Mutating a minibinder against a DUF4168 domain-containing protein from Mesonia

Target sequence: MLKSVKLNLFLFVAMLGTLGISAQTASKDVSDQDLNKFADAYQAVQMENQKAQQEMVVIIQDNGLEVARFQEIQQAQTDPNTKLDATEKELASHKAIIDNFQKMQPELESRMEEVINDTGLTMERYQEVAAAIQADRELQQELQAIMVKKTQGGAPAANSKG

Starting binder sequence: MSEEQLLEILFELTTILFIETGPLTKEEYIKSAKSLNKIFDELIKNNPKFKEQILRSQLLAQFFLYIRYKKSQ

All structures and outcomes here are computed predictions of the interface, and none was checked by experiment.

Trial 1 made Q58L in binder helix 3, and the calculation disfavored it. Leucine lay against target Q71 as glutamine had, while binder I16 lost contact with target V13. A hydrocarbon side chain may be a poorer neighbor for the amide of Q71. The starting design remained the running best.

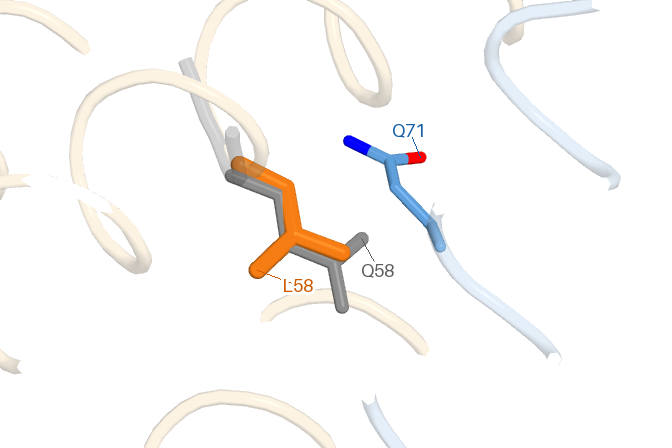
Q58L beside target Q71, with the old side chain in gray, the new one in orange and target residues in blue. These views use one predicted model apiece and draw its polar contacts as dashes; only those that persist from model to model count as bonds in the text.

Trial 2 placed L13Y in helix 1, with a negative predicted effect. Leucine had rested on target F12, whereas tyrosine met target L11 and M15. The binder shifted, and its T14 lost a hydrogen bond to target N49. The larger ring probably did not fit the original arrangement.

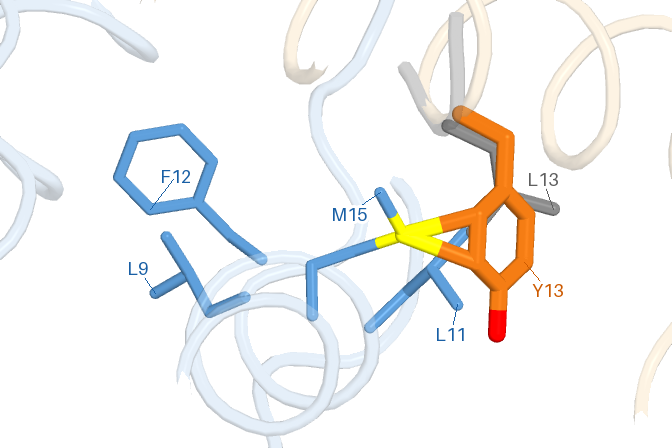
L13Y with target L9, L11, F12 and M15.

In trial 3, R56A in helix 3 came out ahead in the prediction. Arginine had leaned on target Q53 and V57, which alanine only grazed. Its neighbors gained, however: binder S57 hydrogen-bonded to target Q53, and binder L55 and L60 reached target V67 and A52, respectively. Removing the long, charged side chain may have let the helix settle more snugly. This became the running best.

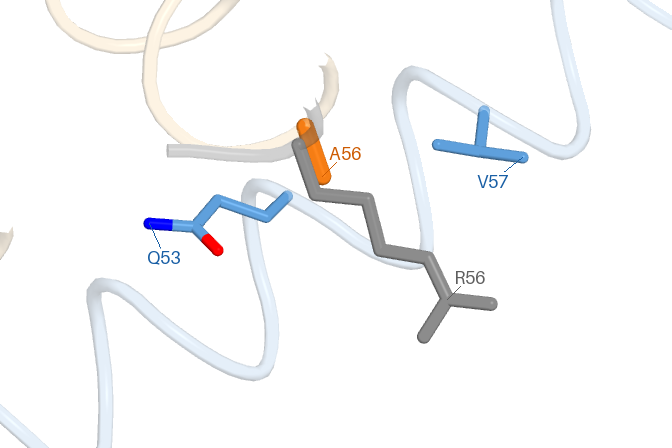
R56A with target Q53 and V57.

Trial 4 combined L13A, D41Y and F64W, one in each helix, and the modelled interface deteriorated sharply. Alanine gave up target F12, and tyrosine lost aspartate's faint contact with target Q75. Tryptophan kept target L108, added E109 and M112, and hydrogen-bonded to N49, though binder T14 lost its own bond to N49. Extra contacts at one position did not ensure a better design.

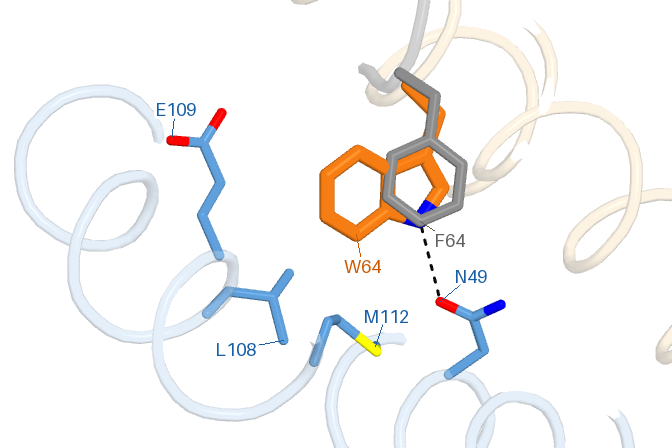
F64W with target N49, L108, E109 and M112.

Trial 5 introduced I9L in helix 1 with L55I and F64Q in helix 3, and was strongly disfavored. The original residues had touched target F12, V67 with A68, and L108, respectively, all nonpolar. The mutant could not be placed reliably on the target, so its contacts offered no explanation.

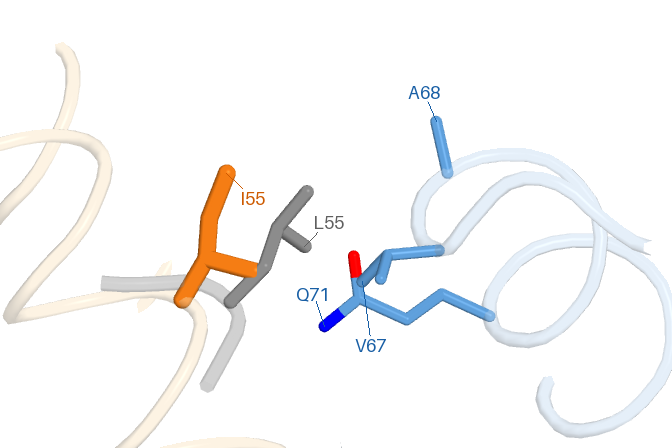
L55I with target V67, A68 and Q71.

Trial 6 repeated Q58L, now alongside R56A, and it came out behind. Leucine still touched target Q71, and binder Q62 gained a hydrogen bond there, but binder L59 lost Q71 and binder N37 lost target Q75. Both backgrounds thus favored glutamine beside this polar patch.

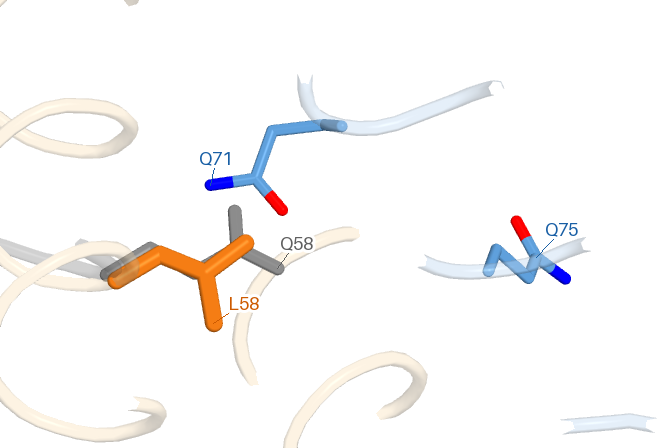
Q58L with target Q71 and Q75.

For trial 7, S32T and S35V in helix 2 joined F63L in helix 3, and the predicted effect was strongly negative. Threonine picked up target L19, while position 35 stayed off the interface. Phenylalanine had spanned target M56, F101, Q105 and L108, but leucine retained only M56. Underfilling this largely hydrophobic site was a likely cost, although F63L was not tested alone.

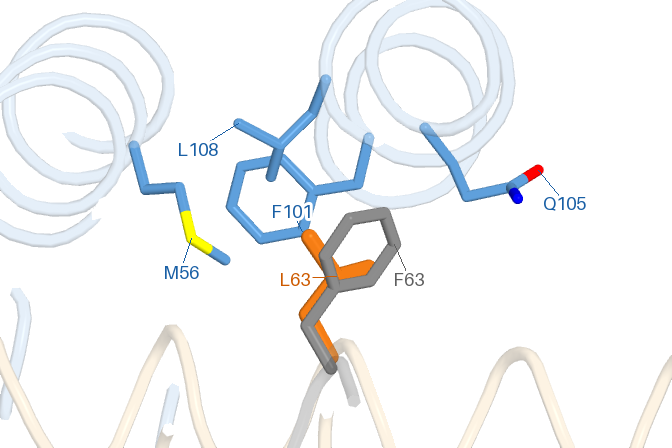
F63L with target M56, F101, Q105 and L108.

Trial 8 made I16E in helix 1, which fell far behind in the prediction. Isoleucine had contacted target F12 and L16, and glutamate kept only F12. A carboxylate among these nonpolar residues may have shed water without finding a compensating partner.

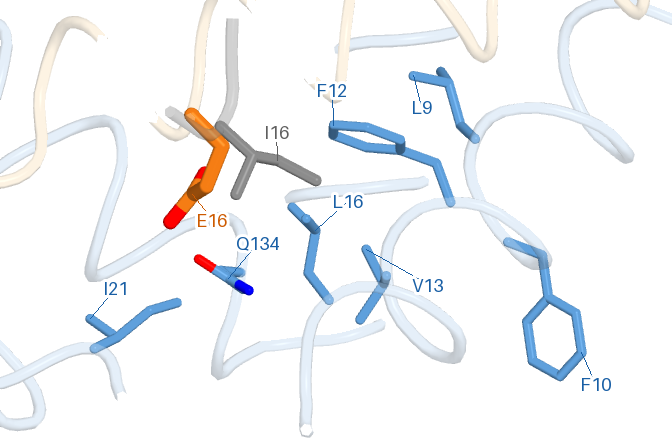
I16E with nearby target residues, including L9, F12, V13 and L16.

With F11S, K34N, L55I and F63E in trial 9, the modelled interface deteriorated greatly. Serine in helix 1 weakened contact with target Q46 and Q50, and asparagine in helix 2 lost the salt bridge to target D79. In helix 3, isoleucine traded target A68 for Q71. Glutamate hydrogen-bonded to target Q105 but lost L108 and put a charge beside M56 and F101. The binder also moved, leaving several plausible causes.

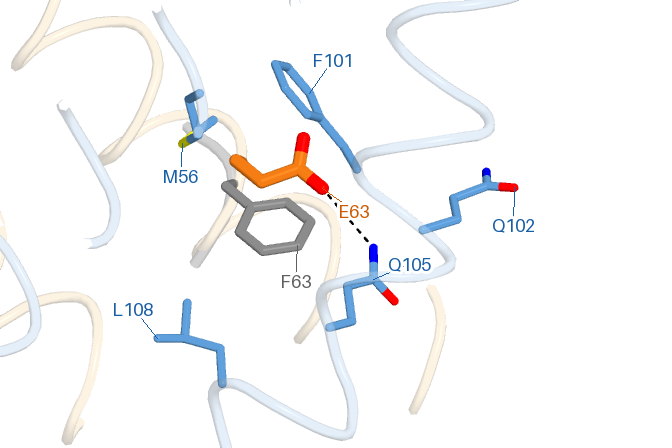
F63E with target M56, F101, Q102, Q105 and L108.

Trial 10 made L36K, N37L and D41Q in helix 2 and Q58H in helix 3. The calculation strongly disfavored the set. Binder N37 and Q58 had lain against target Q75 and Q71, while binder L36 and D41 only brushed the target. No dependable binding arrangement emerged to show what had changed.

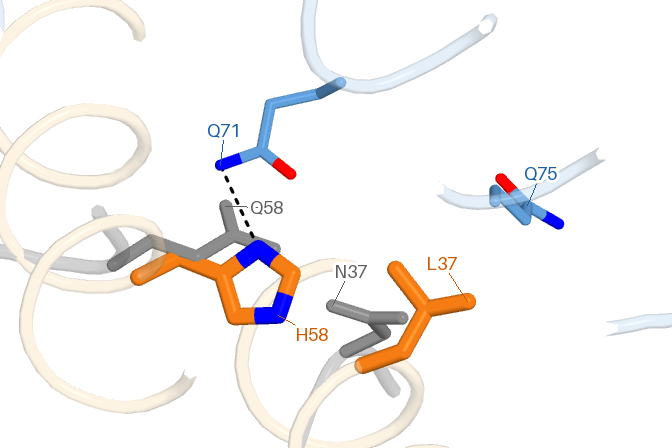
Q58H and N37L with target Q71 and Q75.

In trial 11, F18M, K34R, S57A and F64V together came out far behind. In helix 1, phenylalanine had bridged target M112, I116, M123 and Y126, whereas methionine reached only M112. Valine in helix 3 lost target L108. Arginine preserved the salt bridge to target D79, and alanine bonded to target Q53 through backbone, so the loss of aromatic packing seemed the likelier cause.

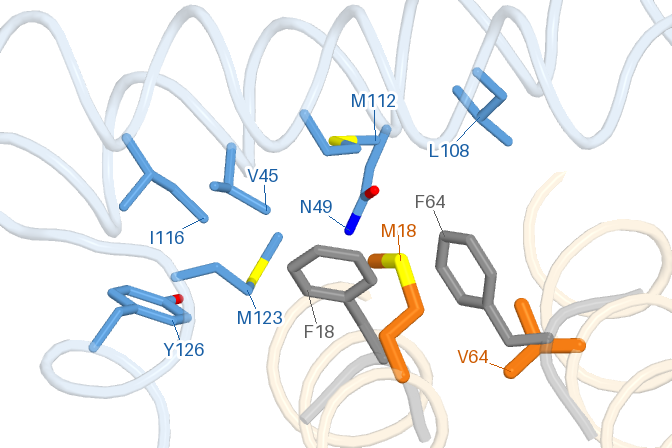
F18M and F64V with target residues including L108, M112, I116, M123 and Y126.

Trial 12 tested K70H in helix 3, and the predicted effect was large and negative. Neither side chain held a consistent target contact. Binder F18 lost target Y126, and binder L55 lost target V67 and A68, but the contacts did not explain these distant changes.

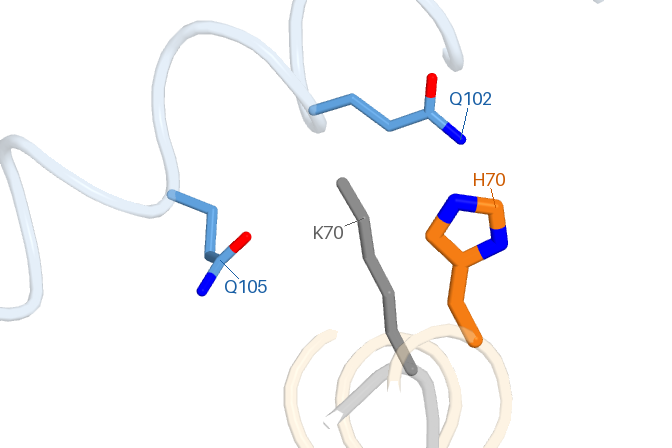
K70H with target Q102 and Q105.

Trial 13 combined E12D and L13F in helix 1 with E20N and T21I in the following loop, and was heavily disfavored. Aspartate left target L9 and hydrogen-bonded to target N8, Y42 and Q46, while phenylalanine traded target F12 for M15. Asparagine remained peripheral, and isoleucine settled against target Q127. Binder F18 again lost target Y126. The new hydrogen bonds apparently did not offset the disturbed packing.

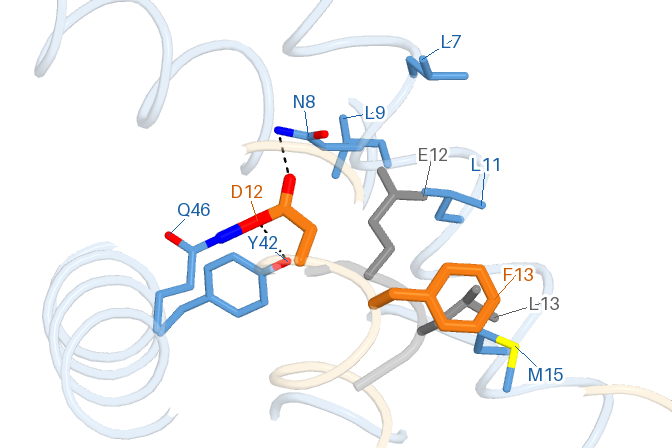
E12D and L13F with target residues including N8, L9, M15, Y42 and Q46.

Under I19R, F64L and K70F in trial 14, the modelled interface deteriorated severely. At the end of helix 1, arginine exchanged isoleucine's contacts with target Y126 and A130 for Q127. In helix 3, leucine lost target L108 and phenylalanine gained target Q102. The binder shifted and its F18 lost target I116, suggesting disruption of the hydrophobic patch around positions 18 and 19.

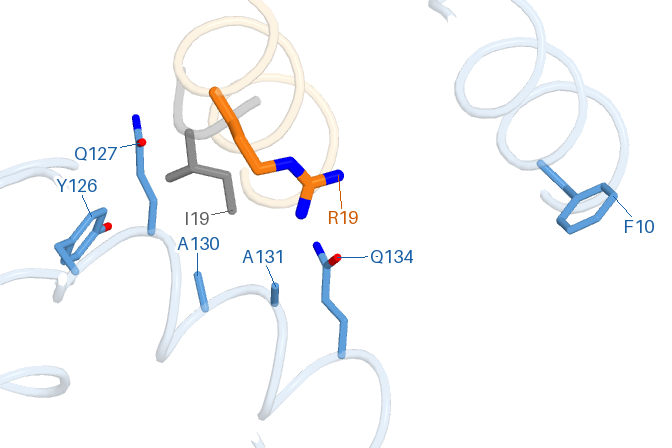
I19R with target residues including Y126, Q127 and A130.

Trial 15 brought L7R, E8Q, T15Q and I16E into helix 1, and the calculation favored them. Glutamine 15 kept threonine's contact with target Y42 and reached target Y126 with a hydrogen bond. Arginine newly skimmed target Q46 and Q50, while glutamine 8 left target L7 to graze Y42 and Q46. Glutamate now met target L9 instead of F12 and L16. Since I16E alone had been strongly disfavored, its companions presumably offset it or changed its surroundings. T15Q was a plausible contributor but was not isolated. This set joined R56A in the running best.

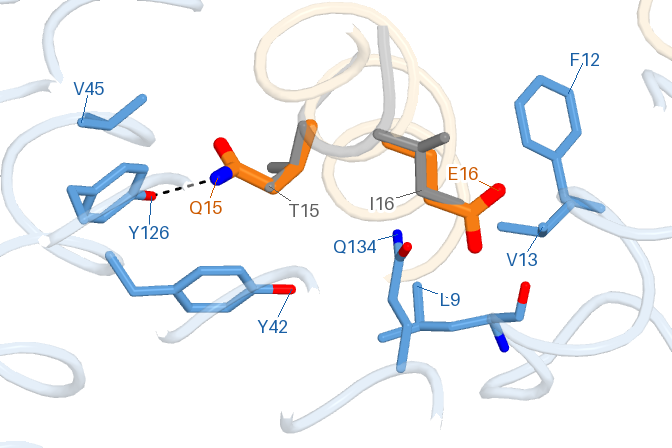
I16E and T15Q with target residues including L9, F12, Y42 and Y126.

Trial 16 made F11D, I39T and F64Y, one in each helix, and the predicted effect was positive. Aspartate retained target Q46 but gave up Y42, V45 and N49, and threonine lost target F12 and M15. Tyrosine turned phenylalanine's faint contacts into firmer packing against target L108 and a hydrogen bond to N49, which binder T14 stopped bonding to. Binder Q15 gained target V45 and a hydrogen bond to the backbone of target Y42, perhaps using room vacated by binder F11. The credit belonged to the group, which was carried forward.

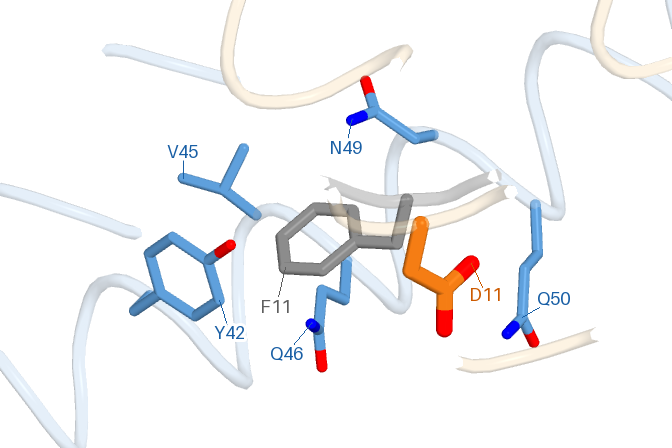
F11D with target Y42, V45, Q46, N49 and Q50.

The best design overall carried L7R, E8Q, F11D, T15Q, I16E, I39T, R56A and F64Y. It came out far ahead of the start, with a confidently predicted interface.

Final binder sequence: MSEEQLRQILDELTQELFIETGPLTKEEYIKSAKSLNKTFDELIKNNPKFKEQILASQLLAQFYLYIRYKKSQ

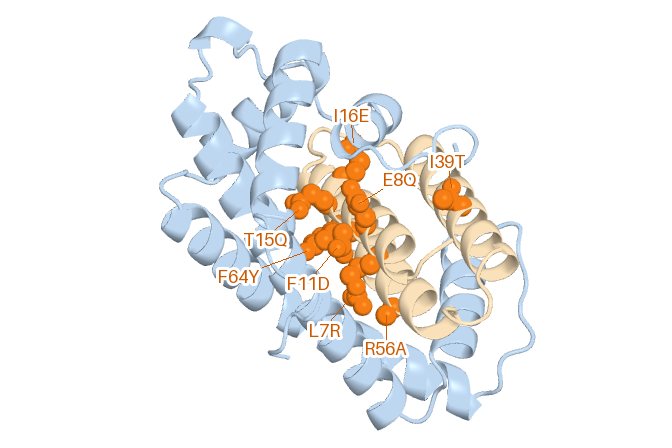
The whole final complex, with the target in pale blue, the binder in pale orange and side chains that differ from the start as orange spheres.

Against this target, the predictions favored hydrophobic anchors on binder helices 1 and 3. F18 covered target V45, M112, I116, M123 and Y126, with binder I19 alongside on target Y126 and A130. Binder F63 filled the site formed by target M56, F101, Q105 and L108. Binder L55, L59 and L60 lined the target stretch from N49 to Q71, and leucine suited position 13 against target F12.

Around these anchors, the favored designs offered polar partners: binder Q15 for target Y42 and Y126, S57 for Q53, Q58 for Q71, and Y64 for N49. Binder K34 and K71 formed salt bridges with target D79 and E109. Alanine was preferred to arginine at position 56.

The predictions argued against tyrosine at 13, leucine at 58, histidine at 70, and glutamate at 16 on its own. Smaller or nonaromatic residues at 18, 63 and 64 and arginine at 19 also looked unfavorable, though that evidence came only from combined mutations.